The site on the thiamine biosynthesis protein ThiS posed a mixed chemical problem: hydrophobic side chains on its strands and loops lay beside charged ones. Covering a greasy group releases water favorably, whereas covering a charge is costly unless a polar partner replaces the water lost.

Target sequence: MLTLNHQKIAYHPNETVYALLKRTHFSTTFVAVEVNGRLIKRENFEQEVIPERATIEVFSIVGGG

Starting minibinder, 83 residues: MSEKEKKKIRKKVIGIFRNNPKDLRKLSKSLSGKSEERALEILEAILENFSDSILKKLKKKLEEYDGSEGFFDFFKNFIEEVQ

Computed backbone of the complex, before any changes:
């Protein structure tokens, strides 16, 4: 199990930050990602593997029109 | 686009928020109510993920920004346009 933006989601072994963003339908461009309170540099999205029971926050600036 | 140019654009955006408390509070609220210092760190990370094409567009829009709307709303609208 993982926590993504305060919701439980399935843990996938060997999943990168990039893969998580894709399967959860977040932008990979206009976001920042924290894994267990650490900001993950954009250059590491494809290499950073998410550990079991991680707490993940995805931040974006969303327009209200 | 050089790394120096990219850093300059990012520093300009960060600096505008630092110098405009109302806009910085809006940024903090939009980023899950994080402290203002943390919100600026998160914003820097978002900006670092912008492509060269997006940064060129941002540079042009920043040159056009005249202060008629708050900077947070300007920046949010920019994100919506390029998303």
């Amino acid at each position: 199990m993982l926590t993504l933006n305060h919701q439980k989601i399935a843990y996938h072994p060997n999943e990168t930050v990039y893969a998580l963003l894709k399967r959860t339908h977040f932008s990979t461009t206009f976001v920042a990602v924290e894994v267990n309170g650490r900001l993950i540099k954009r250059e590491n999205f494809e290499q950073e593997v998410i550990p079991e029971r991680a707490t993940i926050e995805v931040f974006s600036i969303v327009g209200g029109g | 686009m050089s790394e120096k140019e990219k850093k300059k654009i990012r520093k300009k955006v960060i600096g505008i928020f630092r110098n405009n408390p109302k806009d910085l509070r809006k940024l903090s609220k939009s980023l899950s109510g994080k402290s203002e210092e943390r919100a600026l760190e998160i914003l820097e990370a978002i900006l670092e993920n912008f492509s060269d094409s997006i940064l060129k567009k941002l540079k042009k829009k920043l040159e056009e920004y005249d202060g008629s709307e708050g900077f947070f709303d300007f920046f949010k609208n920019f994100i919506e346009e390029v998303q």

All structures and outcomes here were computed by a prediction model, not measured, and real binding may differ.

At the start, the binder's helix 3 lay against target residues including V31, L39 and F59, while helix 5 reached target F30, I61 and V62. Binder K34 formed a salt bridge with target E57, and binder R38 with target E34. Each candidate was made from the best design so far.

## Candidate 1: S30A and I46L

With S30A and I46L on the binder, predicted binding rose relative to the starting design. In helix 3, I46 had rested against target V31 and A32. Leucine, which branches farther from the backbone, kept V31 and reached target F30 in place of A32. Binder I42 also gained target L39. Position 30, in helix 2, only grazed the target as either serine or alanine. Better hydrophobic coverage may explain the gain, though neither substitution was tested alone. Both were carried forward.

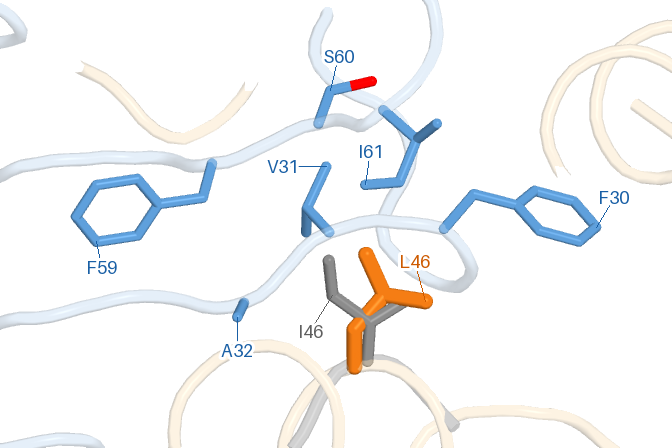
Binder I46L, with the old side chain in gray, the new one in orange, and target residues including F30, V31 and A32 in blue. The close-ups each come from a single predicted structure, whose polar contacts are dashed; the text follows the consensus of the predictions, so the two can differ.

## Candidate 2: S32H and R38H

Against the target, S32H and R38H made for a better predicted binder. Binder loop residue S32 had only brushed target F59, whereas histidine lay against that ring and hydrogen-bonded to target E57. In helix 3, H38 replaced arginine's salt bridge to target E34 with a hydrogen bond and gave up target G37 and L39. The new loop contacts plausibly outweighed these losses, since histidine offers both a flat face and polar nitrogens. Both substitutions were kept.

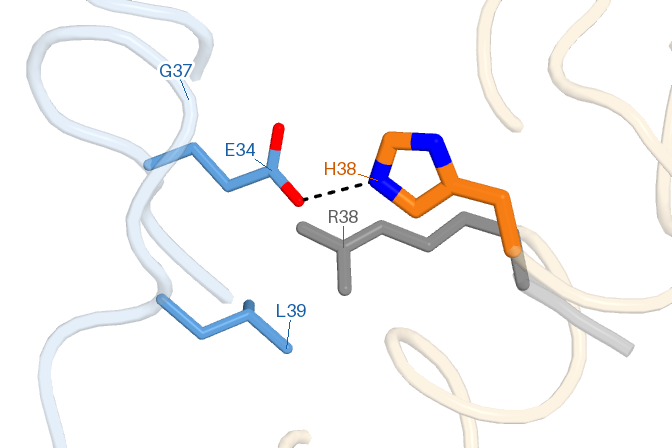
Binder R38H beside target E34, G37 and L39.

## Candidate 3: L31F and E80K

The L31F and E80K variant, set against the best design so far, was predicted to bind more strongly. In the binder loop, L31 had touched target F59 and I61, and the broader phenylalanine also covered S60 between them. Position 80, in helix 5, touched target V62 before and after its charge was reversed. The ring offered the more visible explanation, but an electrostatic contribution could not be excluded. Both substitutions were carried forward.

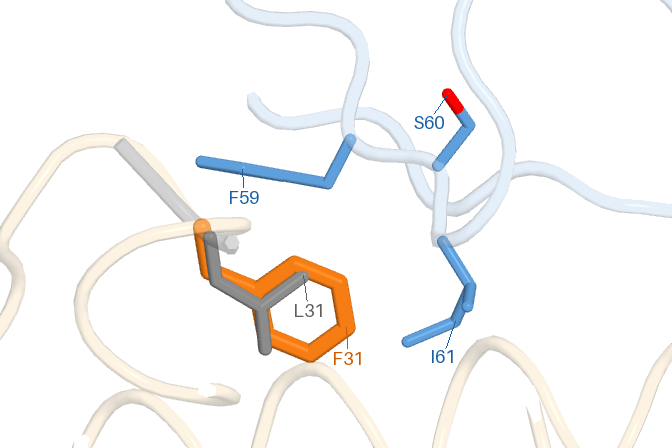
Binder L31F with target F59, S60 and I61.

## Candidate 4: K34M and I42V

K34M and I42V sent predicted binding far below that of the best design so far. Methionine preserved the binder loop's contact with target F59 but, being uncharged, lost the salt bridge to target E57. Valine in helix 3 still reached F59, with less hydrocarbon to offer than isoleucine. Either the lost charge pair or looser packing could have been responsible, and neither substitution was kept.

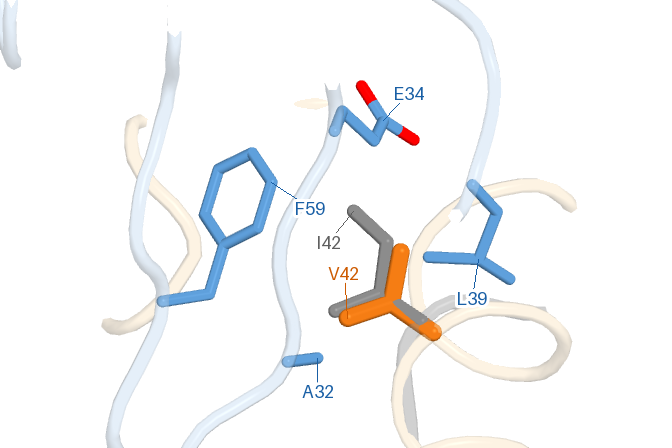
Binder I42V among target A32, E34, L39 and F59.

## Candidate 5: F31N and A45I

F31N and A45I made for a far worse binder in the model. The small, polar asparagine retained target F59 but let go of S60 and I61. In helix 3, isoleucine kept alanine's contact with target L39 and added target K41. Uncovering the hydrophobic patch was a likely cost, although the extra bulk at binder position 45 may also have hurt. The pair was dropped.

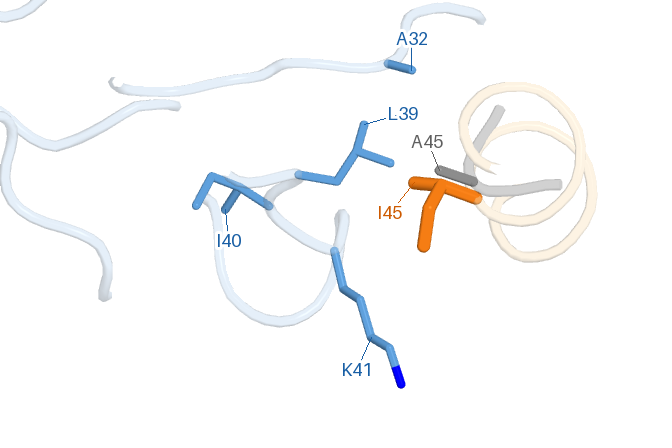
Binder A45I near target L39, I40 and K41.

## Candidate 6: I42F and L46V

The I42F and L46V variant was computed to bind far more weakly than the best design so far. In helix 3, F42 spread beyond target F59 onto A32, E34 and L39, while V46 lost target F30 and only skimmed V31. Binder K34 gained a salt bridge to target E34, but the hydrogen bonds from binder H32 and H38 disappeared. Shifting bulk along this helix apparently disturbed the surrounding fit, so the added contacts did not save the candidate.

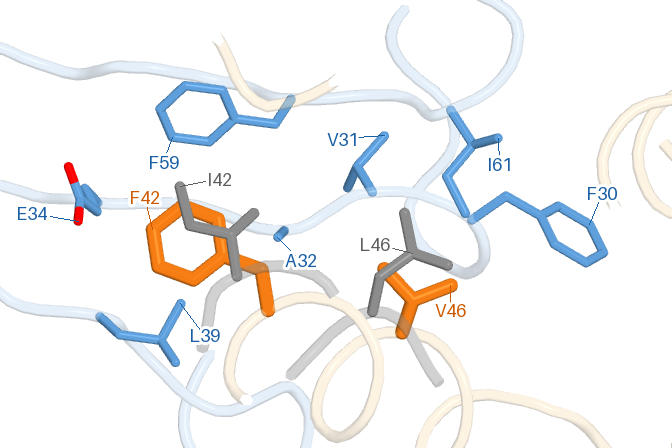
Binder I42F and L46V with target residues including F30, V31, E34 and F59.

## Candidate 7: F31L and D66E

With F31L and D66E, predicted binding fell relative to the best design so far. Returning to leucine removed the contact with target S60, and binder I54 lost target F30. Binder position 66, in a loop, had no lasting contact with the target as either acid. This suggested, without proving, that the aromatic ring mattered, and F31 stayed.

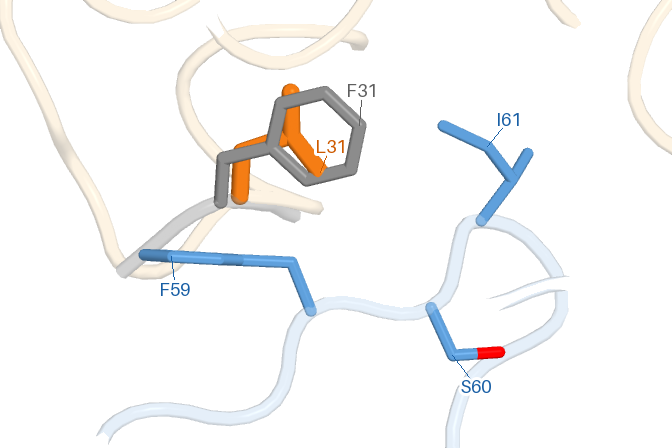
Binder F31L beside target F59, S60 and I61.

## Candidate 8: A30L and K76I

Against the target, A30L and K76I made for a much poorer predicted binder. Leucine reached from helix 2 onto target I61, where alanine had only grazed S60. Meanwhile helix 5 loosened around I61: binder I76 scarcely met the residue that lysine had leaned on, and binder F72 lost it. Leucine may have crowded out these partners, or isoleucine may have lacked lysine's reach. Both were discarded.

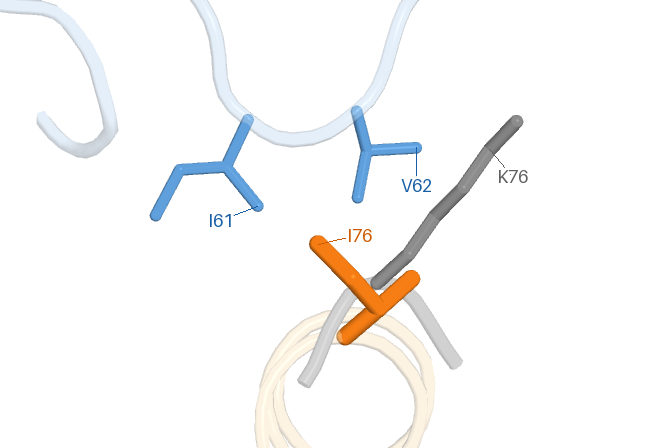
Binder K76I near target I61 and V62.

## Candidate 9: F31D and F50N

The F31D and F50N variant, set against the best design so far, was a far weaker predicted binder. Both substitutions replaced rings in binder loops with small polar groups. D31 held target F59 but lost S60 and I61. N50 still touched target F30, though binder Q83 no longer did. Polar groups probably paid to shed water at these greasy surfaces and received little in return. Both phenylalanines were retained.

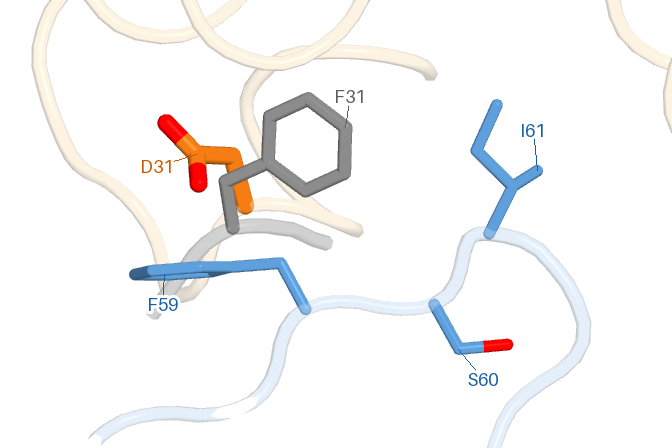
Binder F31D with target F59, S60 and I61.

## Candidate 10: I42E and Q83N

I42E and Q83N lowered predicted binding sharply and were not kept. Binder I42 had lain against target F59, and the terminal Q83 against target F30. The model could not place this candidate reliably, so its contacts could not explain the result. One chemical possibility was that glutamate was poorly tolerated beside a hydrophobic ring and near the acidic target E34.

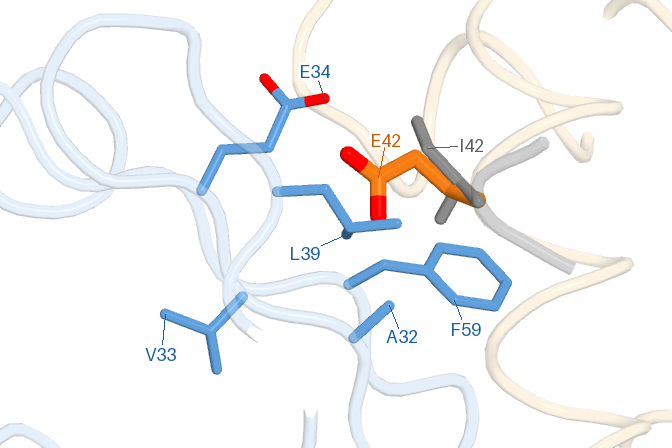
Binder I42E with target residues including E34, L39 and F59.

## Candidate 11: F31L and F72T

F31L and F72T made for a far worse modelled binder. L31 kept only target F59, and threonine in helix 5 made no stable contact where F72 had met target I61. Binder L46 picked up I61, apparently too little to replace the rings. The drop exceeded that of candidate 7, which also carried F31L, suggesting a role for F72. The pair was rejected.

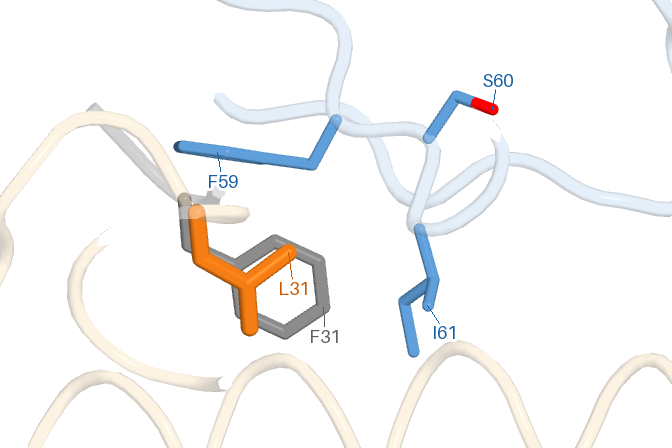
Binder F31L alongside target F59, S60 and I61.

## Candidate 12: H32G and K80F

The H32G and K80F variant was expected to bind far more weakly than the best design so far. Glycine lost histidine's contacts with target E57 and F59, and nearby binder K34 lost the same partners, although binder H38 gained F59. F80 touched target V62 as lysine had. Because glycine also frees the backbone, the damage may have spread through a more flexible loop. Neither substitution was kept.

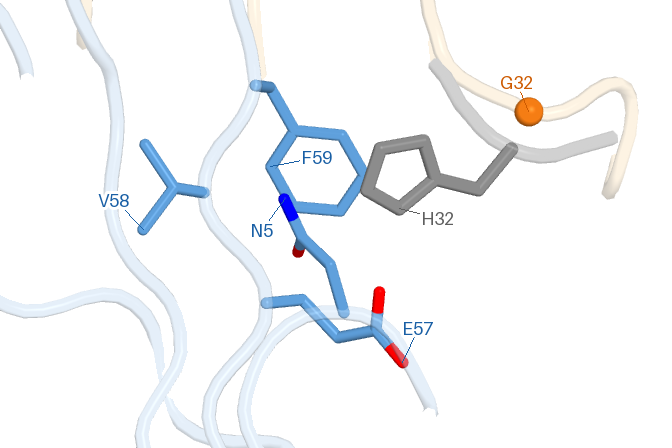
Binder H32G near target N5, E57, V58 and F59.

## Candidate 13: F31L and K34R

With F31L and K34R on the binder, computed binding went down. Arginine kept lysine's contacts with target E57 and F59 and added a salt bridge to target E34, while leucine again lost target S60. The result resembled candidate 7, so arginine was not necessarily harmful, but its extra charge pair did not rescue the combination. The best design so far stood.

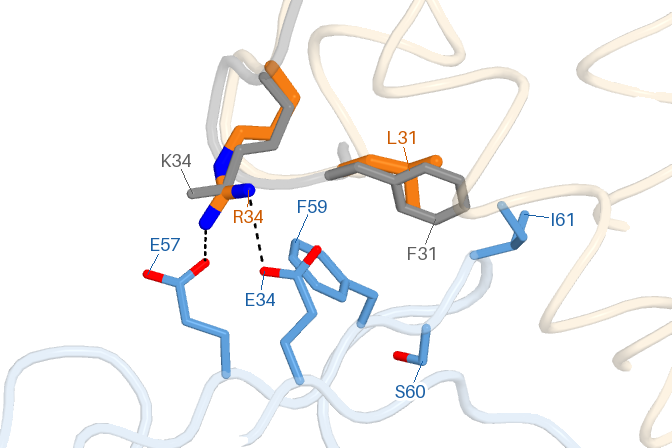
Binder F31L and K34R with target E34, E57, F59, S60 and I61.

## Candidate 14: F31L and L46F

Against the target, F31L and L46F made for a worse predicted binder. L31 lost target S60 and I61. In helix 3, F46 kept target F30 and V31 and extended to I61, while binder K76 moved from I61 to target V62. A ring at binder position 46 thus seemed to fit, yet did not make up for the one removed from the loop. The pair was set aside.

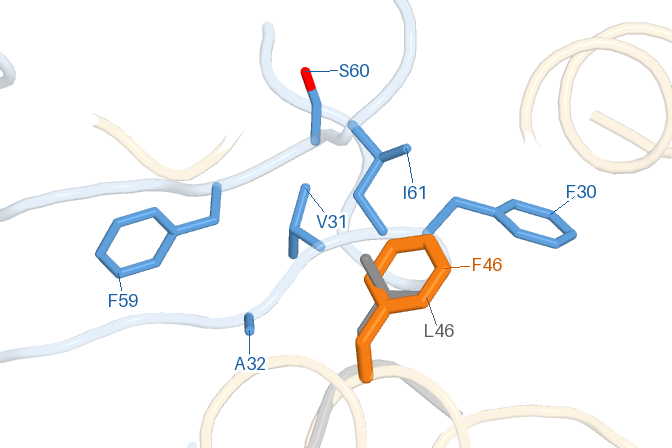
Binder L46F among target residues including F30, V31 and I61.

## Candidate 15: N49Q and K76I

The N49Q and K76I variant, compared with the best design so far, was a weaker binder in the prediction. In helix 3, glutamine kept target R42 and the hydrogen bond to the target V31 backbone, added another to the F30 backbone, and lost T29. I76 still touched target I61, but binder F72 lost it, and binder I79 and V82 lost target F30. Poorer helix 5 packing may have outweighed the new bond; F72 had also disengaged in the earlier K76I candidate. Neither substitution was kept.

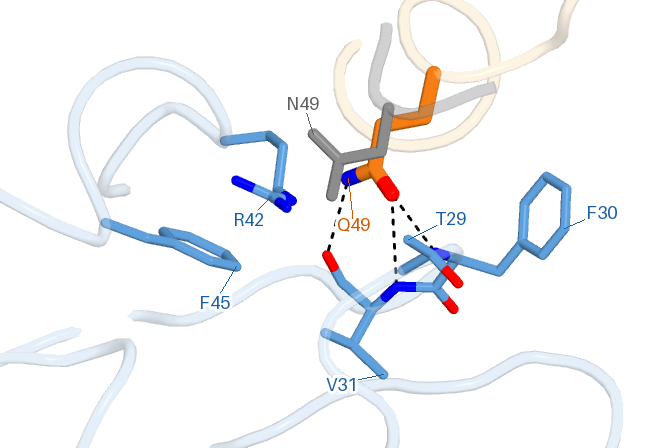
Binder N49Q with target T29, F30, V31, R42 and F45.

## Candidate 16: F31L and V82P

F31L and V82P took predicted binding far down. L31 touched only target F59, proline lost valine's contact with target F30, and binder H32 lost its hydrogen bond to target E57. Binder L27 and L46 gained target I61. Proline lacks the backbone hydrogen that helices use for bonding, so it may have frayed the end of helix 5, compounding the loss of the ring. Both were dropped.

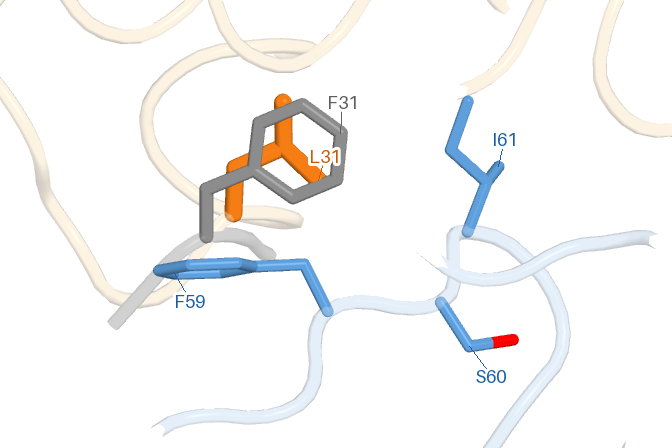
Binder F31L next to target F59, S60 and I61.

## Candidate 17: V13L and D73E

V13L and D73E made for an essentially unchanged predicted binder. Neither position 13 in helix 1 nor position 73 in helix 5 held a persistent contact with the target, before or after. Conservative changes outside the interface presumably had little to alter, and they were not adopted.

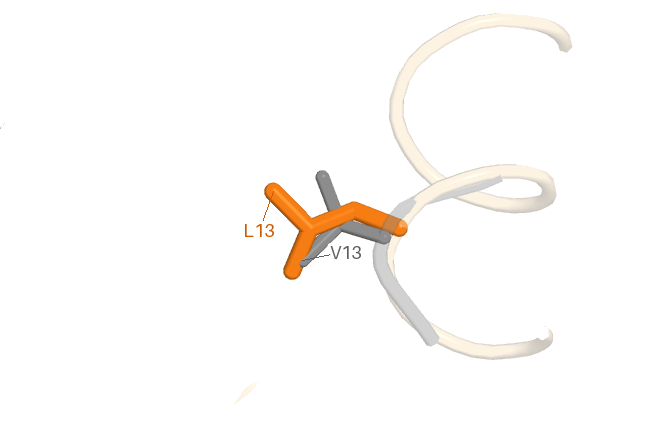
Binder V13L, with no target residue near enough to be drawn.

## What the predictions favored

The best design overall was candidate 3, carrying S30A, L31F, S32H, R38H, I46L and E80K. It was predicted to bind far better than the start, with a confidently modelled interface.

Final sequence: MSEKEKKKIRKKVIGIFRNNPKDLRKLSKAFHGKSEEHALEILEALLENFSDSILKKLKKKLEEYDGSEGFFDFFKNFIKEVQ

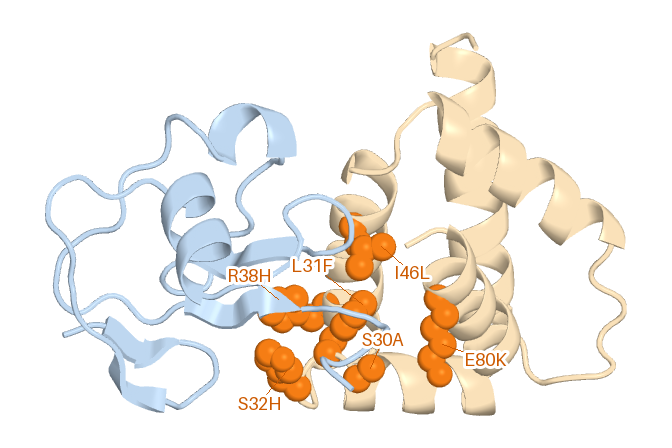
The final complex, with the target in pale blue, the binder in pale orange, and side chains that differ from the start as orange spheres.

The predictions favored well-fitted hydrophobic cover for target F59, I61 and F30. On the binder, that meant an aromatic ring at 31 and isoleucine at 42 against F59, with F31, F72, F75, I79 and the long chain of K76 around I61. Binder L46, F50, I54, I79 and V82 surrounded target F30. They also favored polar partners for the target's acids: binder H32 and a positive charge at 34 for target E57, and binder H38 for target E34. Binder N49 supplied a hydrogen bond to the target backbone.

Because substitutions came in pairs, what to avoid remained an inference: small polar or acidic groups at binder positions 31, 42, 50 and 72, added bulk at 30, 42 and 45, and shorter side chains at 46 and 76. Leucine at 31, glycine at 32, an uncharged residue at 34 and proline at 82 were also disfavored. Above all, the predictions favored keeping the hydrophobic cover and the pairing with target E57 intact over gaining new contacts at their expense.